# Substitutions in a minibinder against a TIGR02453 family protein

The target was a TIGR02453 family protein from an unclassified Mesorhizobium.

Target sequence: MEQGVFFVYIGLDRCFAGVAWWQPGPELLRAMRKAIATKPAEFRGLTGTLKKAGLELDTEGCMKRAPRGFEQVTETDLAQAVRNRHFAVRHTIDPAGIHTSALVDELVDFTLRAKPLLDWGRAIQGKVSAS

Starting binder sequence: MSFGEVVVGIERERNKLRIRVRARVNVLGTITVNDKEYVSSEIDASSKEFKEFTFDVPEPPPLEVMIKFEFLDSN

A model of the two together, with the target as the first chain:
């Protein structure tokens, strides 16, 4: 069961930063999916805020079908979100920029724009732990 | 308010990758190179100095570096 993460990936073909709830444990993942299904306005508030900041949730590696217990979630955006196995936003980094002082400001800006995703998951995690 | 909860500076010099990290919150930092974990360290929010990590990167093999920070302060 992981905490929220910030990461920087440096590869030969691509570089990016990310803020994520990466592979949350089964209890937290179920709670996140339940929050999406039962409080869609709050989830859409999150994704709307992220989108205004130029960020979208990653859909790589999502389930092919609805998770058990979420088959009734049929609106396109919510159905996709419950199929996600992690909740992540990414920022592409120009590889030429890796070695510049501008990278620090770029990453600070990205993490500030991504913070609502961390806050969303922390609120859900807090409810799971309290119970 | 935390602005830029983690600050990362990254330099590559031929066979070396230098990573500088300072955090505004307590984090567990992990650096992975080509699927091997090289460093795992808690980074103290009170520090004003960058903590530096340097490791050798073989040439010319592909370099995949993951620098991950888990936020230790949860609400």
């Amino acid at each position: 069961m992981e905490q929220g993460v910030f990461f920087v990936y440096i590869g030969l073909d691509r570089c990016f930063a990310g803020v994520a709830w990466w592979q949350p444990g089964p209890e937290l993942l179920r709670a996140m999916r339940k929050a999406i299904a039962t409080k869609p306005a709050e989830f859409r508030g999150l994704t709307g805020t992220l989108k205004k900041a130029g960020l979208e949730l990653d859909t790589e590696g999502c389930m092919k079908r609805a998770p058990r217990g979420f088959e009734q979630v049929t609106e396109t955006d919510l159905a996709q979100a419950v199929r996600n196995r992690h909740f992540a936003v990414r920022h592409t980094i120009d590889p030429a920029g890796i070695h510049t002082s501008a990278l620090v400001d770029e990453l600070v800006d990205f993490t500030l724009r991504a913070k609502p995703l961390l806050d969303w998951g922390r609120a859900i995690q807090g409810k799971v732990s309290a119970s | 308010m935390s602005f830029g909860e983690v600050v990362v500076g990254i330099e590559r010099e031929r066979n070396k990758l230098r990573i500088r990290v300072r955090a505004r919150v307590n984090v567990l930092g992990t650096i992975t190179v080509n699927d091997k974990e090289y460093v795992s360290s808690e980074i103290d929010a009170s520090s004003k100095e960058f903590k530096e990590f340097t490791f050798d990167v073989p040439e010319p093999p592909p370099l995949e570096v993951m620098i991950k920070f888990e936020f230790l302060d949860s609400n």

Every structure here, and every judgment of stronger, weaker or unchanged binding, was computed rather than measured.

1. The first mutant combined p.Pro62Phe and p.Ile67Leu. Binder Pro62, in a loop, rested against target Leu12, while binder Ile67, on strand 6, shared a backbone hydrogen bond with target Val8. Together the substitutions left predicted affinity about unchanged, so the starting sequence remained the working design. Leu67 kept the hydrogen bond and added packing against target Val8, whereas Phe62 only grazed target Leu12. A small gain may have offset a small loss, or neither may have mattered.

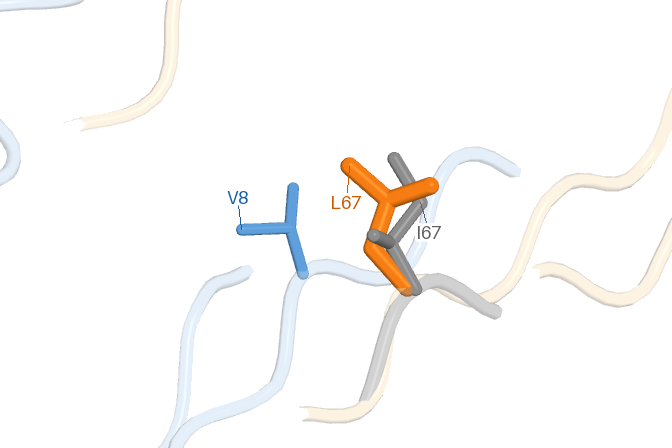
The p.Ile67Leu substitution beside target Val8, with the old side chain in gray, the new one in orange and the target in blue. In every panel, a dashed line is a polar contact in that particular model; the description keeps to bonds found in a majority of the models.

2. Next, p.Met1Ser changed the binder's N-terminal residue, which had no consistent contact with the target. With serine there, predicted binding improved, and this mutant became the working design. Ser1 merely brushed target Arg122, too little contact to explain the gain.

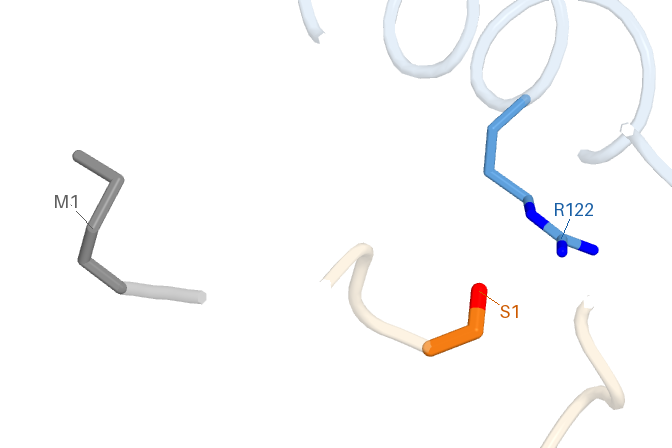
The p.Met1Ser substitution near target Arg122, with the old binder superimposed on the new pose.

3. On binder strand 6, p.Met66Leu replaced a methionine lying against the aromatic target residues Phe7 and Tyr9. The modelled interface was about as good as that of the working design, and the substitution was set aside. Leucine reached the same partners, suggesting that either hydrophobic side chain could cover this patch.

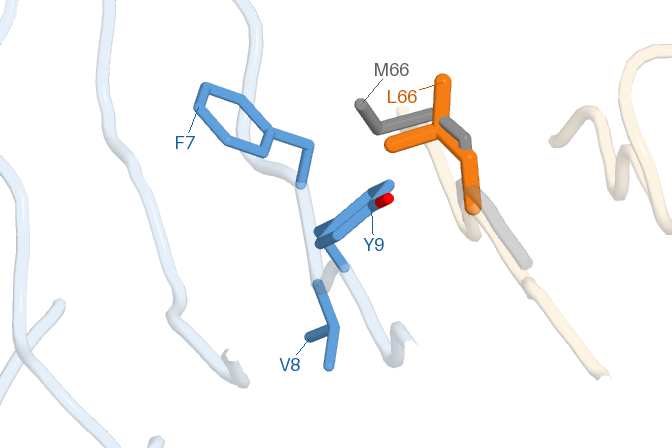
The p.Met66Leu substitution with target Phe7, Val8 and Tyr9.

4. The substitution p.Glu5Leu removed the charge from a binder loop residue that leaned on Val108, in a target helix. It was predicted to make a looser binder than the working design and was dropped. The mutant could not be placed reliably on the target, so its contacts were unknown. The position may have been partly exposed, suiting a residue that could lay its methylenes on the valine while keeping a charged tip in water.

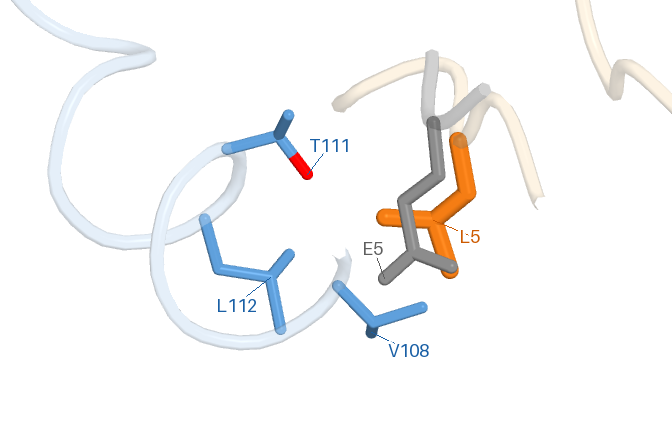
The p.Glu5Leu substitution with target Val108, Thr111 and Leu112.

5. Binder strand 1 received both p.Val8Ile and p.Arg12Thr. Its Val8 lightly touched target Phe6 and Val104, and its Arg12 just reached target His99. The prediction was a worse binder, and neither substitution was kept. No dependable bound arrangement emerged. Both new residues were beta-branched, and threonine lacked arginine's reach, but the loss could not be assigned to either one.

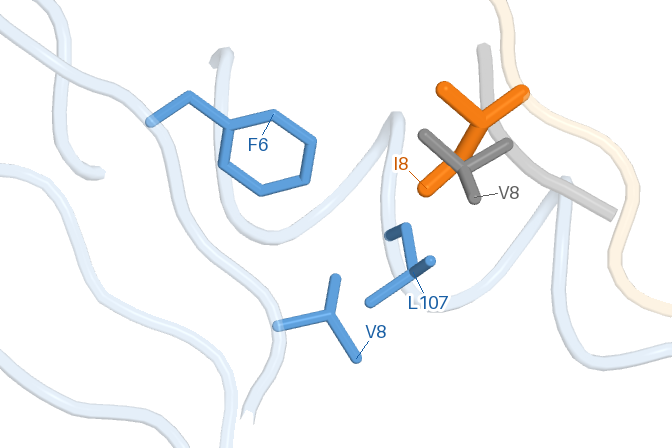
The binder's p.Val8Ile substitution with target Phe6, Val8 and Leu107.

6. The pair p.Val65Phe and p.Phe71Lys altered both ends of binder strand 6. Val65 made a backbone hydrogen bond with target Ile10; Phe71 made one with target Gly4 and nestled against target Val5, Phe6 and Leu118. Swapped into the working design, the pair severely impaired predicted binding and was discarded. The model gave no trustworthy complex. Putting a charge where an aromatic ring had met hydrophobic residues was a plausible cause, though the added bulk at position 65 could also have contributed.

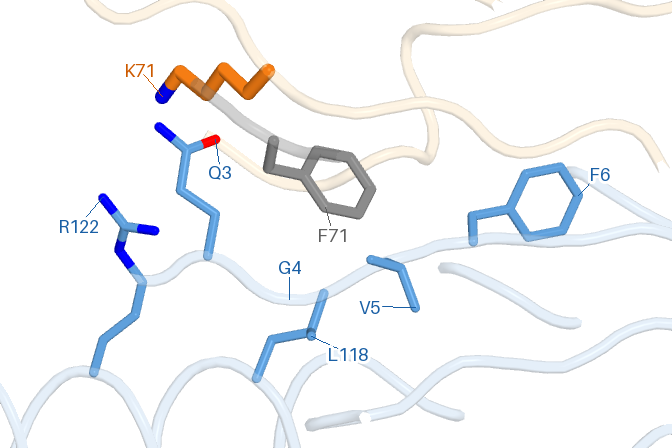
The p.Phe71Lys substitution among target residues including Gly4, Val5, Phe6 and Leu118.

7. This mutant restored the original N-terminus with p.Ser1Met and added p.Met66Phe. Binder Ser1 had skimmed target Arg122, and Met66 had covered target Phe7 and Tyr9. The pair kept expected affinity about where it was, and the working design stood. Met1 now grazed target Lys115, while Phe66 met the same aromatic partners. Since serine had earlier been preferred at position 1, Phe66 may have compensated for its loss, but it was not tested alone.

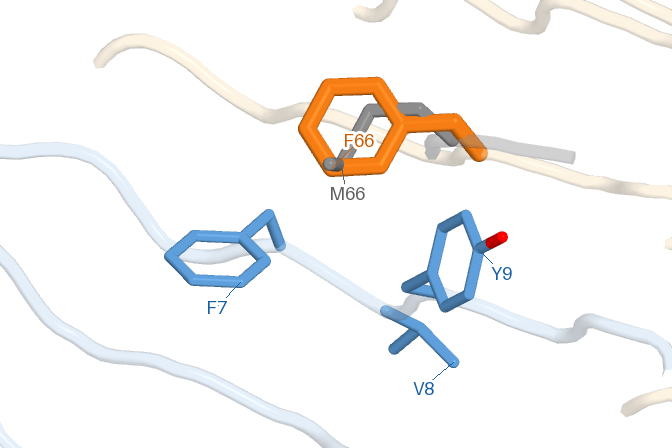
The p.Met66Phe substitution with target Phe7, Val8 and Tyr9.

8. In the binder loop before strand 6, p.Pro62Tyr replaced the proline that sat against target Leu12. With tyrosine, computed binding held about steady, and the proline was retained. Tyr62 found no lasting partner on the target. Losing the contact at so little cost suggested that this loop position contributed little, in keeping with the phenylalanine in mutant 1.

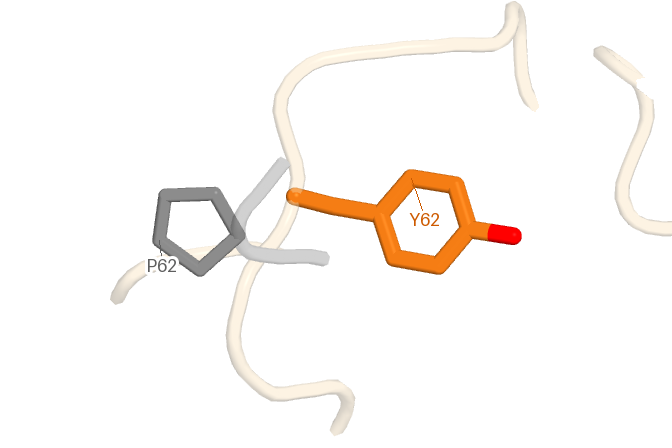
The p.Pro62Tyr substitution, with the old binder superimposed on the new pose and no target residue close enough to draw.

9. The substitution p.Val65Ile added one carbon to the binder residue whose backbone paired with target Ile10. The predicted interface was better than before, and this mutant became the working design. Ile65 kept the hydrogen bond, while the binder's own Ile10 lost its packing against target Ile10 and Ile98. A slightly larger side chain that still favored a strand may have fitted better, but the contacts did not account for the improvement.

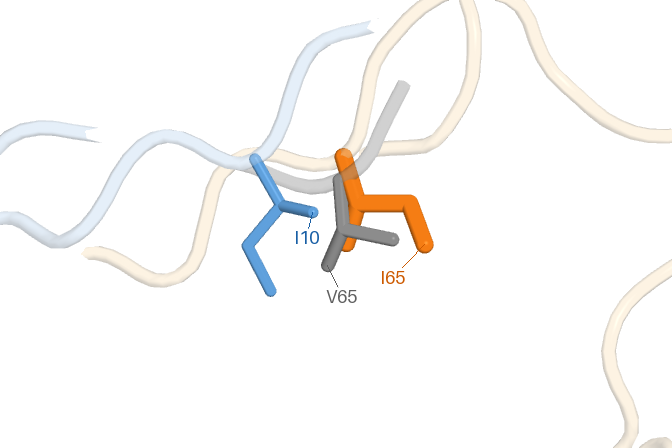
The p.Val65Ile substitution beside target Ile10.

10. Next came p.Val7Phe on binder strand 1 with p.Lys68Ile on strand 6. Val7 had rested on target Val108, and Lys68 had stretched across target Val5 and Phe7. The pair was predicted to make a tighter binder, and both were carried forward. Phe7 of the binder spanned target Val104 and Val108, while Ile68 retained only target Val5. Binder Ile10 regained target Ile98 and formed a backbone hydrogen bond to target His99, and Ile65 settled against target Ile10. Meanwhile, binder Met66 lost target Phe7, and Glu70 lost target Val5. Broader coverage of the helix or isoleucine's preference for strands could have helped; the two effects were not separable.

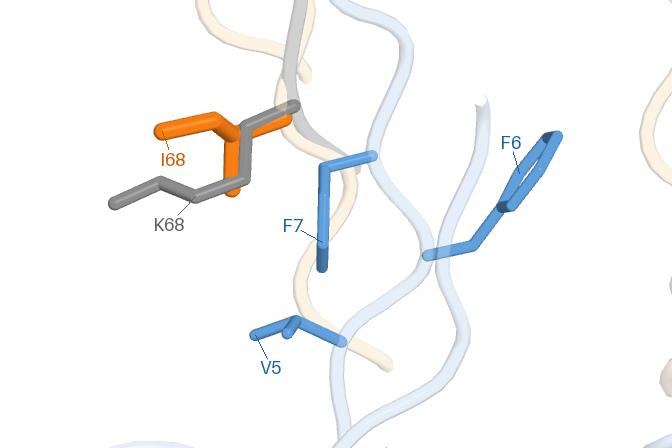
The p.Lys68Ile substitution with target Val5, Phe6 and Phe7.

11. Here p.Gly9Gln was paired with p.Met66Leu. Binder Gly9, on strand 1, scarcely reached target Val104, and Met66 lay against target Tyr9. The computed result was a better binder, which became the working design. Gln9 made fuller contact with target Val104, and Leu66 stayed on target Tyr9. Because p.Met66Leu had been neutral alone, albeit in an earlier background, glutamine was the likelier contributor, perhaps by adding surface and steadying the strand where glycine had left it flexible.

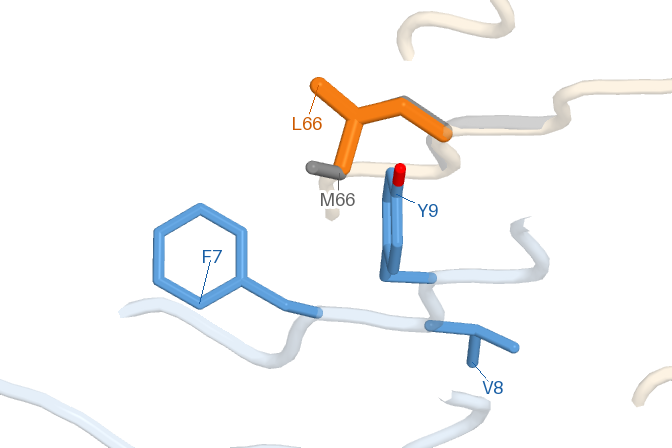
The p.Met66Leu substitution in this mutant, with target Phe7, Val8 and Tyr9.

12. The substitution p.Ile10Leu moved a side-chain branch on binder strand 1. The isoleucine had been tucked against target Ile98 and Leu103, with a backbone hydrogen bond to target His99. Introduced into the working design, leucine impaired modelled binding and was not kept. It preserved the hydrogen bond but exchanged both packing partners for target Ile10. As the two residues were isomers, shape probably mattered here more than hydrophobicity.

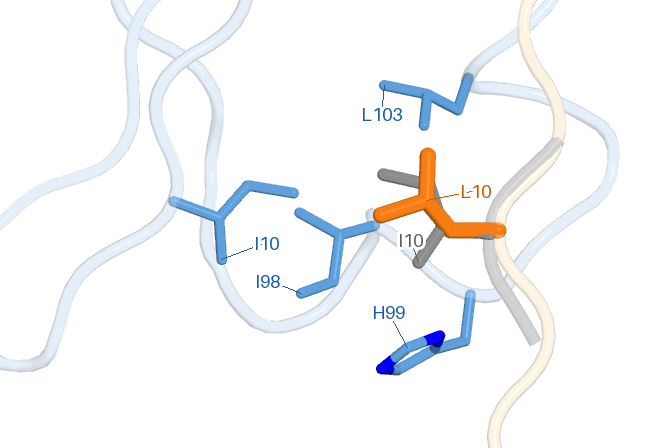
The binder's p.Ile10Leu substitution with target Ile10, Ile98, His99 and Leu103.

13. With p.Phe7Arg, a charged side chain replaced the binder ring that covered target Val104 and Val108. This raised predicted affinity, and Arg7 joined the working design. The arginine lay against target Val104 alone, so the contacts offered no clear explanation. Possibly this was a rim position, where an aliphatic stem supplied enough packing and the guanidinium group stayed solvated.

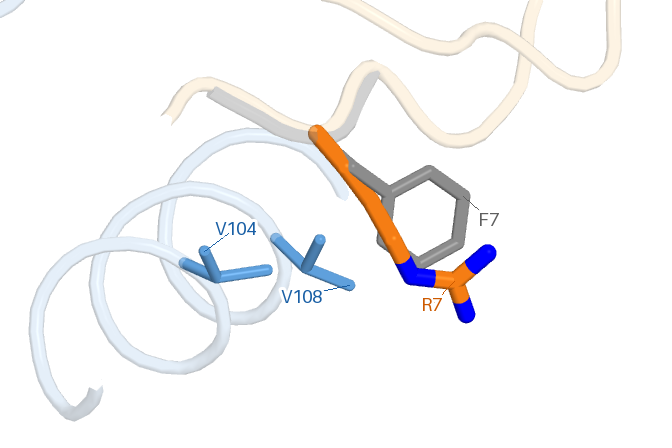
The binder's p.Phe7Arg substitution with target Val104 and Val108.

14. The substitution p.Glu5Gly removed the binder loop side chain that rested on target Val108. With glycine, predicted binding weakened, so Glu5 stayed. Gly5 made only glancing contact with target Val108, Thr111 and Leu112. Binder Phe3 left target Leu118, Asp119 and Arg122 for target Thr111 and Leu112, and binder Val6 gained a backbone hydrogen bond to target Thr111. Glutamate may have helped position the N-terminal loop, with a combination of length and polarity that neither glycine nor leucine offered.

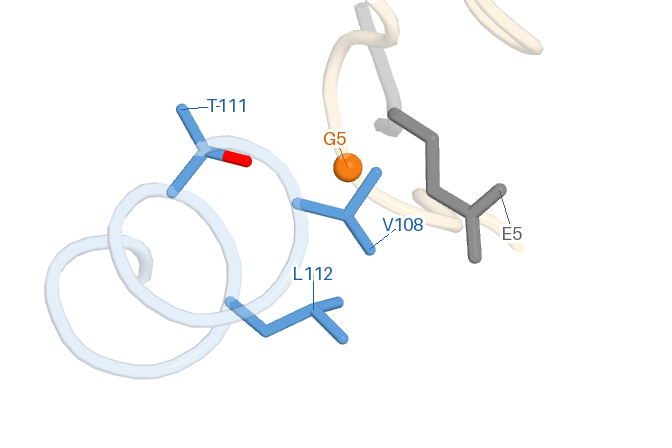
The p.Glu5Gly substitution with target Val108, Thr111 and Leu112.

15. On binder strand 6, p.Ile65Arg replaced a residue that both packed against target Ile10 and paired with its backbone. The interface was predicted to be far worse than the working design's, and the mutant was discarded. No convincing binding mode was found. A long, charged side chain was probably poorly accommodated beside the target's isoleucine, where it may have been unable to stay hydrated.

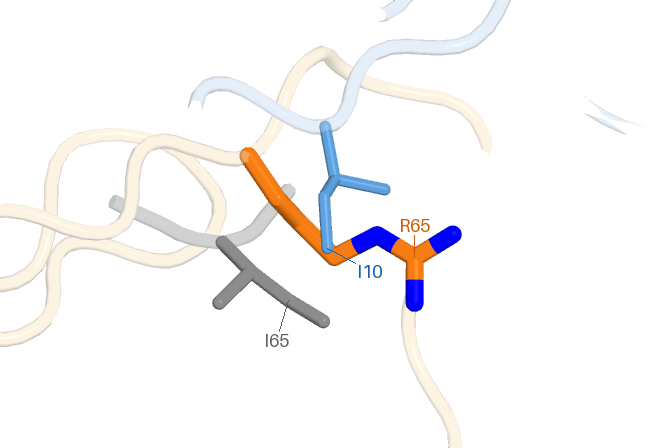
The p.Ile65Arg substitution beside target Ile10.

16. This mutant carried p.Val8Leu and p.Arg12Lys on strand 1. Binder Val8 had sat against target Leu107, while Arg12 had only skirted target His99. Together they were expected to make a tighter binder, and both entered the working design. Leu8 reached target Val8 as well as Leu107, and Lys12 lay more fully against target His99. Nearby, binder Glu5 picked up target Leu112, Arg7 picked up target Val108, and Val6 formed a backbone hydrogen bond to target Thr111, although Phe3 lost target Asp119. The whole segment seemed better seated, but neither substitution could be credited alone.

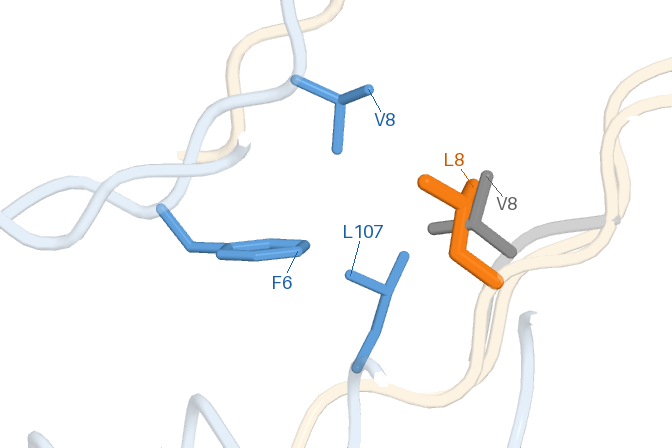
The binder's p.Val8Leu substitution with target Phe6, Val8 and Leu107.

17. At the binder's C-terminus, p.Asn75Gln lengthened a residue with no persistent target contact. The prediction was essentially no change in binding, and Asn75 was retained. Glutamine likewise failed to engage the target, consistent with a tail outside the interface.

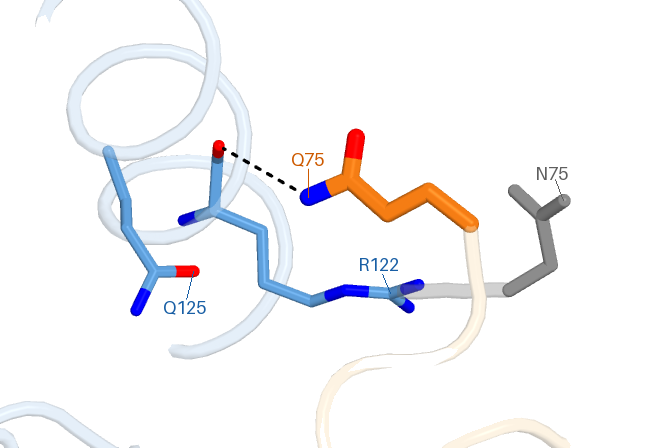
The p.Asn75Gln substitution with target Arg122 and Gln125, the old binder superimposed on the new pose.

18. The substitutions p.Ile65Tyr and p.Ile68Tyr put two aromatic rings on binder strand 6, where Ile65 had paired with and packed against target Ile10, and Ile68 had contacted target Val5. Placed in the working design, they sharply impaired computed binding and were rejected. Tyr65 kept both interactions, while Tyr68 shifted to target Met1 and Phe7. Binder Val6 lost its hydrogen bond to target Thr111, and binder Ile10 and Pro62 came away from target Ile10 and Leu12, respectively. The extra bulk may have disturbed the wider fit, though either ring could have been responsible.

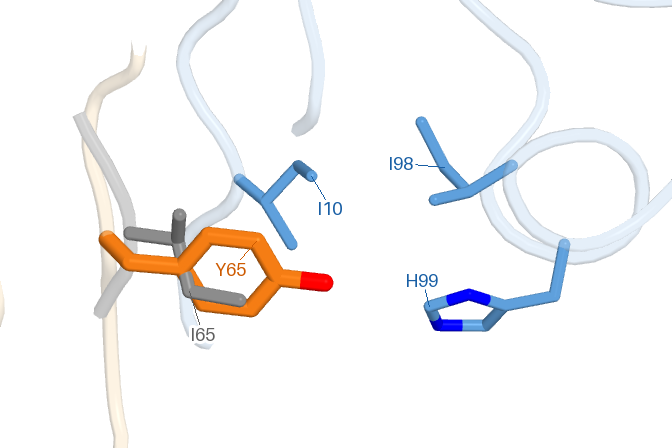
The p.Ile65Tyr substitution with target Ile10, Ile98 and His99.

19. The substitution p.Leu8Phe enlarged the binder side chain that met target Val8 and Leu107. It greatly lowered predicted affinity, and Leu8 stayed. The ring kept both partners and added target Phe6, but binder Phe3 lost target Arg122, Glu5 lost target Leu112, and Val6 lost its hydrogen bond to target Thr111. Phenylalanine was probably too large, gaining local contact while prying the neighboring segment off the target.

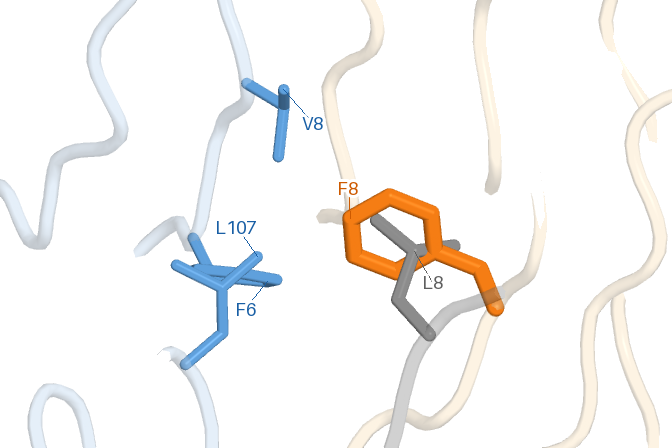
The p.Leu8Phe substitution with target Phe6, Val8 and Leu107.

The best design overall was mutant 16, which had a confidently modelled interface and was predicted to bind far better than the start. Relative to the starting sequence, it carried p.Met1Ser, p.Val7Arg, p.Val8Leu, p.Gly9Gln, p.Arg12Lys, p.Val65Ile, p.Met66Leu and p.Lys68Ile.

Final binder sequence: SSFGEVRLQIEKERNKLRIRVRARVNVLGTITVNDKEYVSSEIDASSKEFKEFTFDVPEPPPLEILIIFEFLDSN

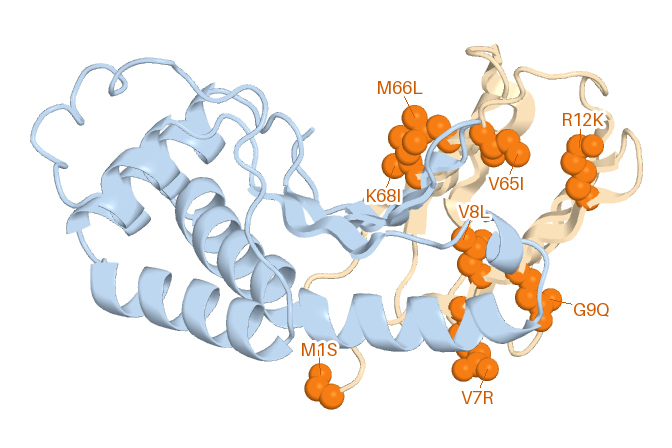
The final complex, with the target in pale blue, the binder in pale orange and the side chains that differ from the start as orange spheres.

The predictions favored a binder that paired along the target's strand, with the backbones of binder Ile65, Ile67, Phe69 and Phe71 hydrogen-bonded to target Ile10, Val8, Phe6 and Gly4, respectively. Hydrophobic side chains accompanied that pairing: isoleucine at 65 and 68, methionine or leucine at 66, and phenylalanines at 69 and 71 against target Phe6, although neither ring was tested alone.

On binder strand 1, they favored medium-sized aliphatic residues, with Leu8 against target Val8 and Leu107, and Ile10 against target Ile10, Ile98 and Leu103. Long polar side chains suited binder positions 5, 7, 9 and 12, which between them covered target His99, Val104, Val108 and Leu112. Positions 62 and 75 appeared indifferent to the substitutions tried.

The predictions argued against phenylalanine at binder position 8, arginine at 65, leucine at 10, and leucine or glycine at 5. Aromatic residues at 65, tyrosine at 68, lysine at 71, isoleucine at 8 and threonine at 12 were also suspect, though seen only in paired substitutions. Throughout, a side chain's fit with its neighbors seemed to matter more to predicted binding than added bulk or hydrophobicity.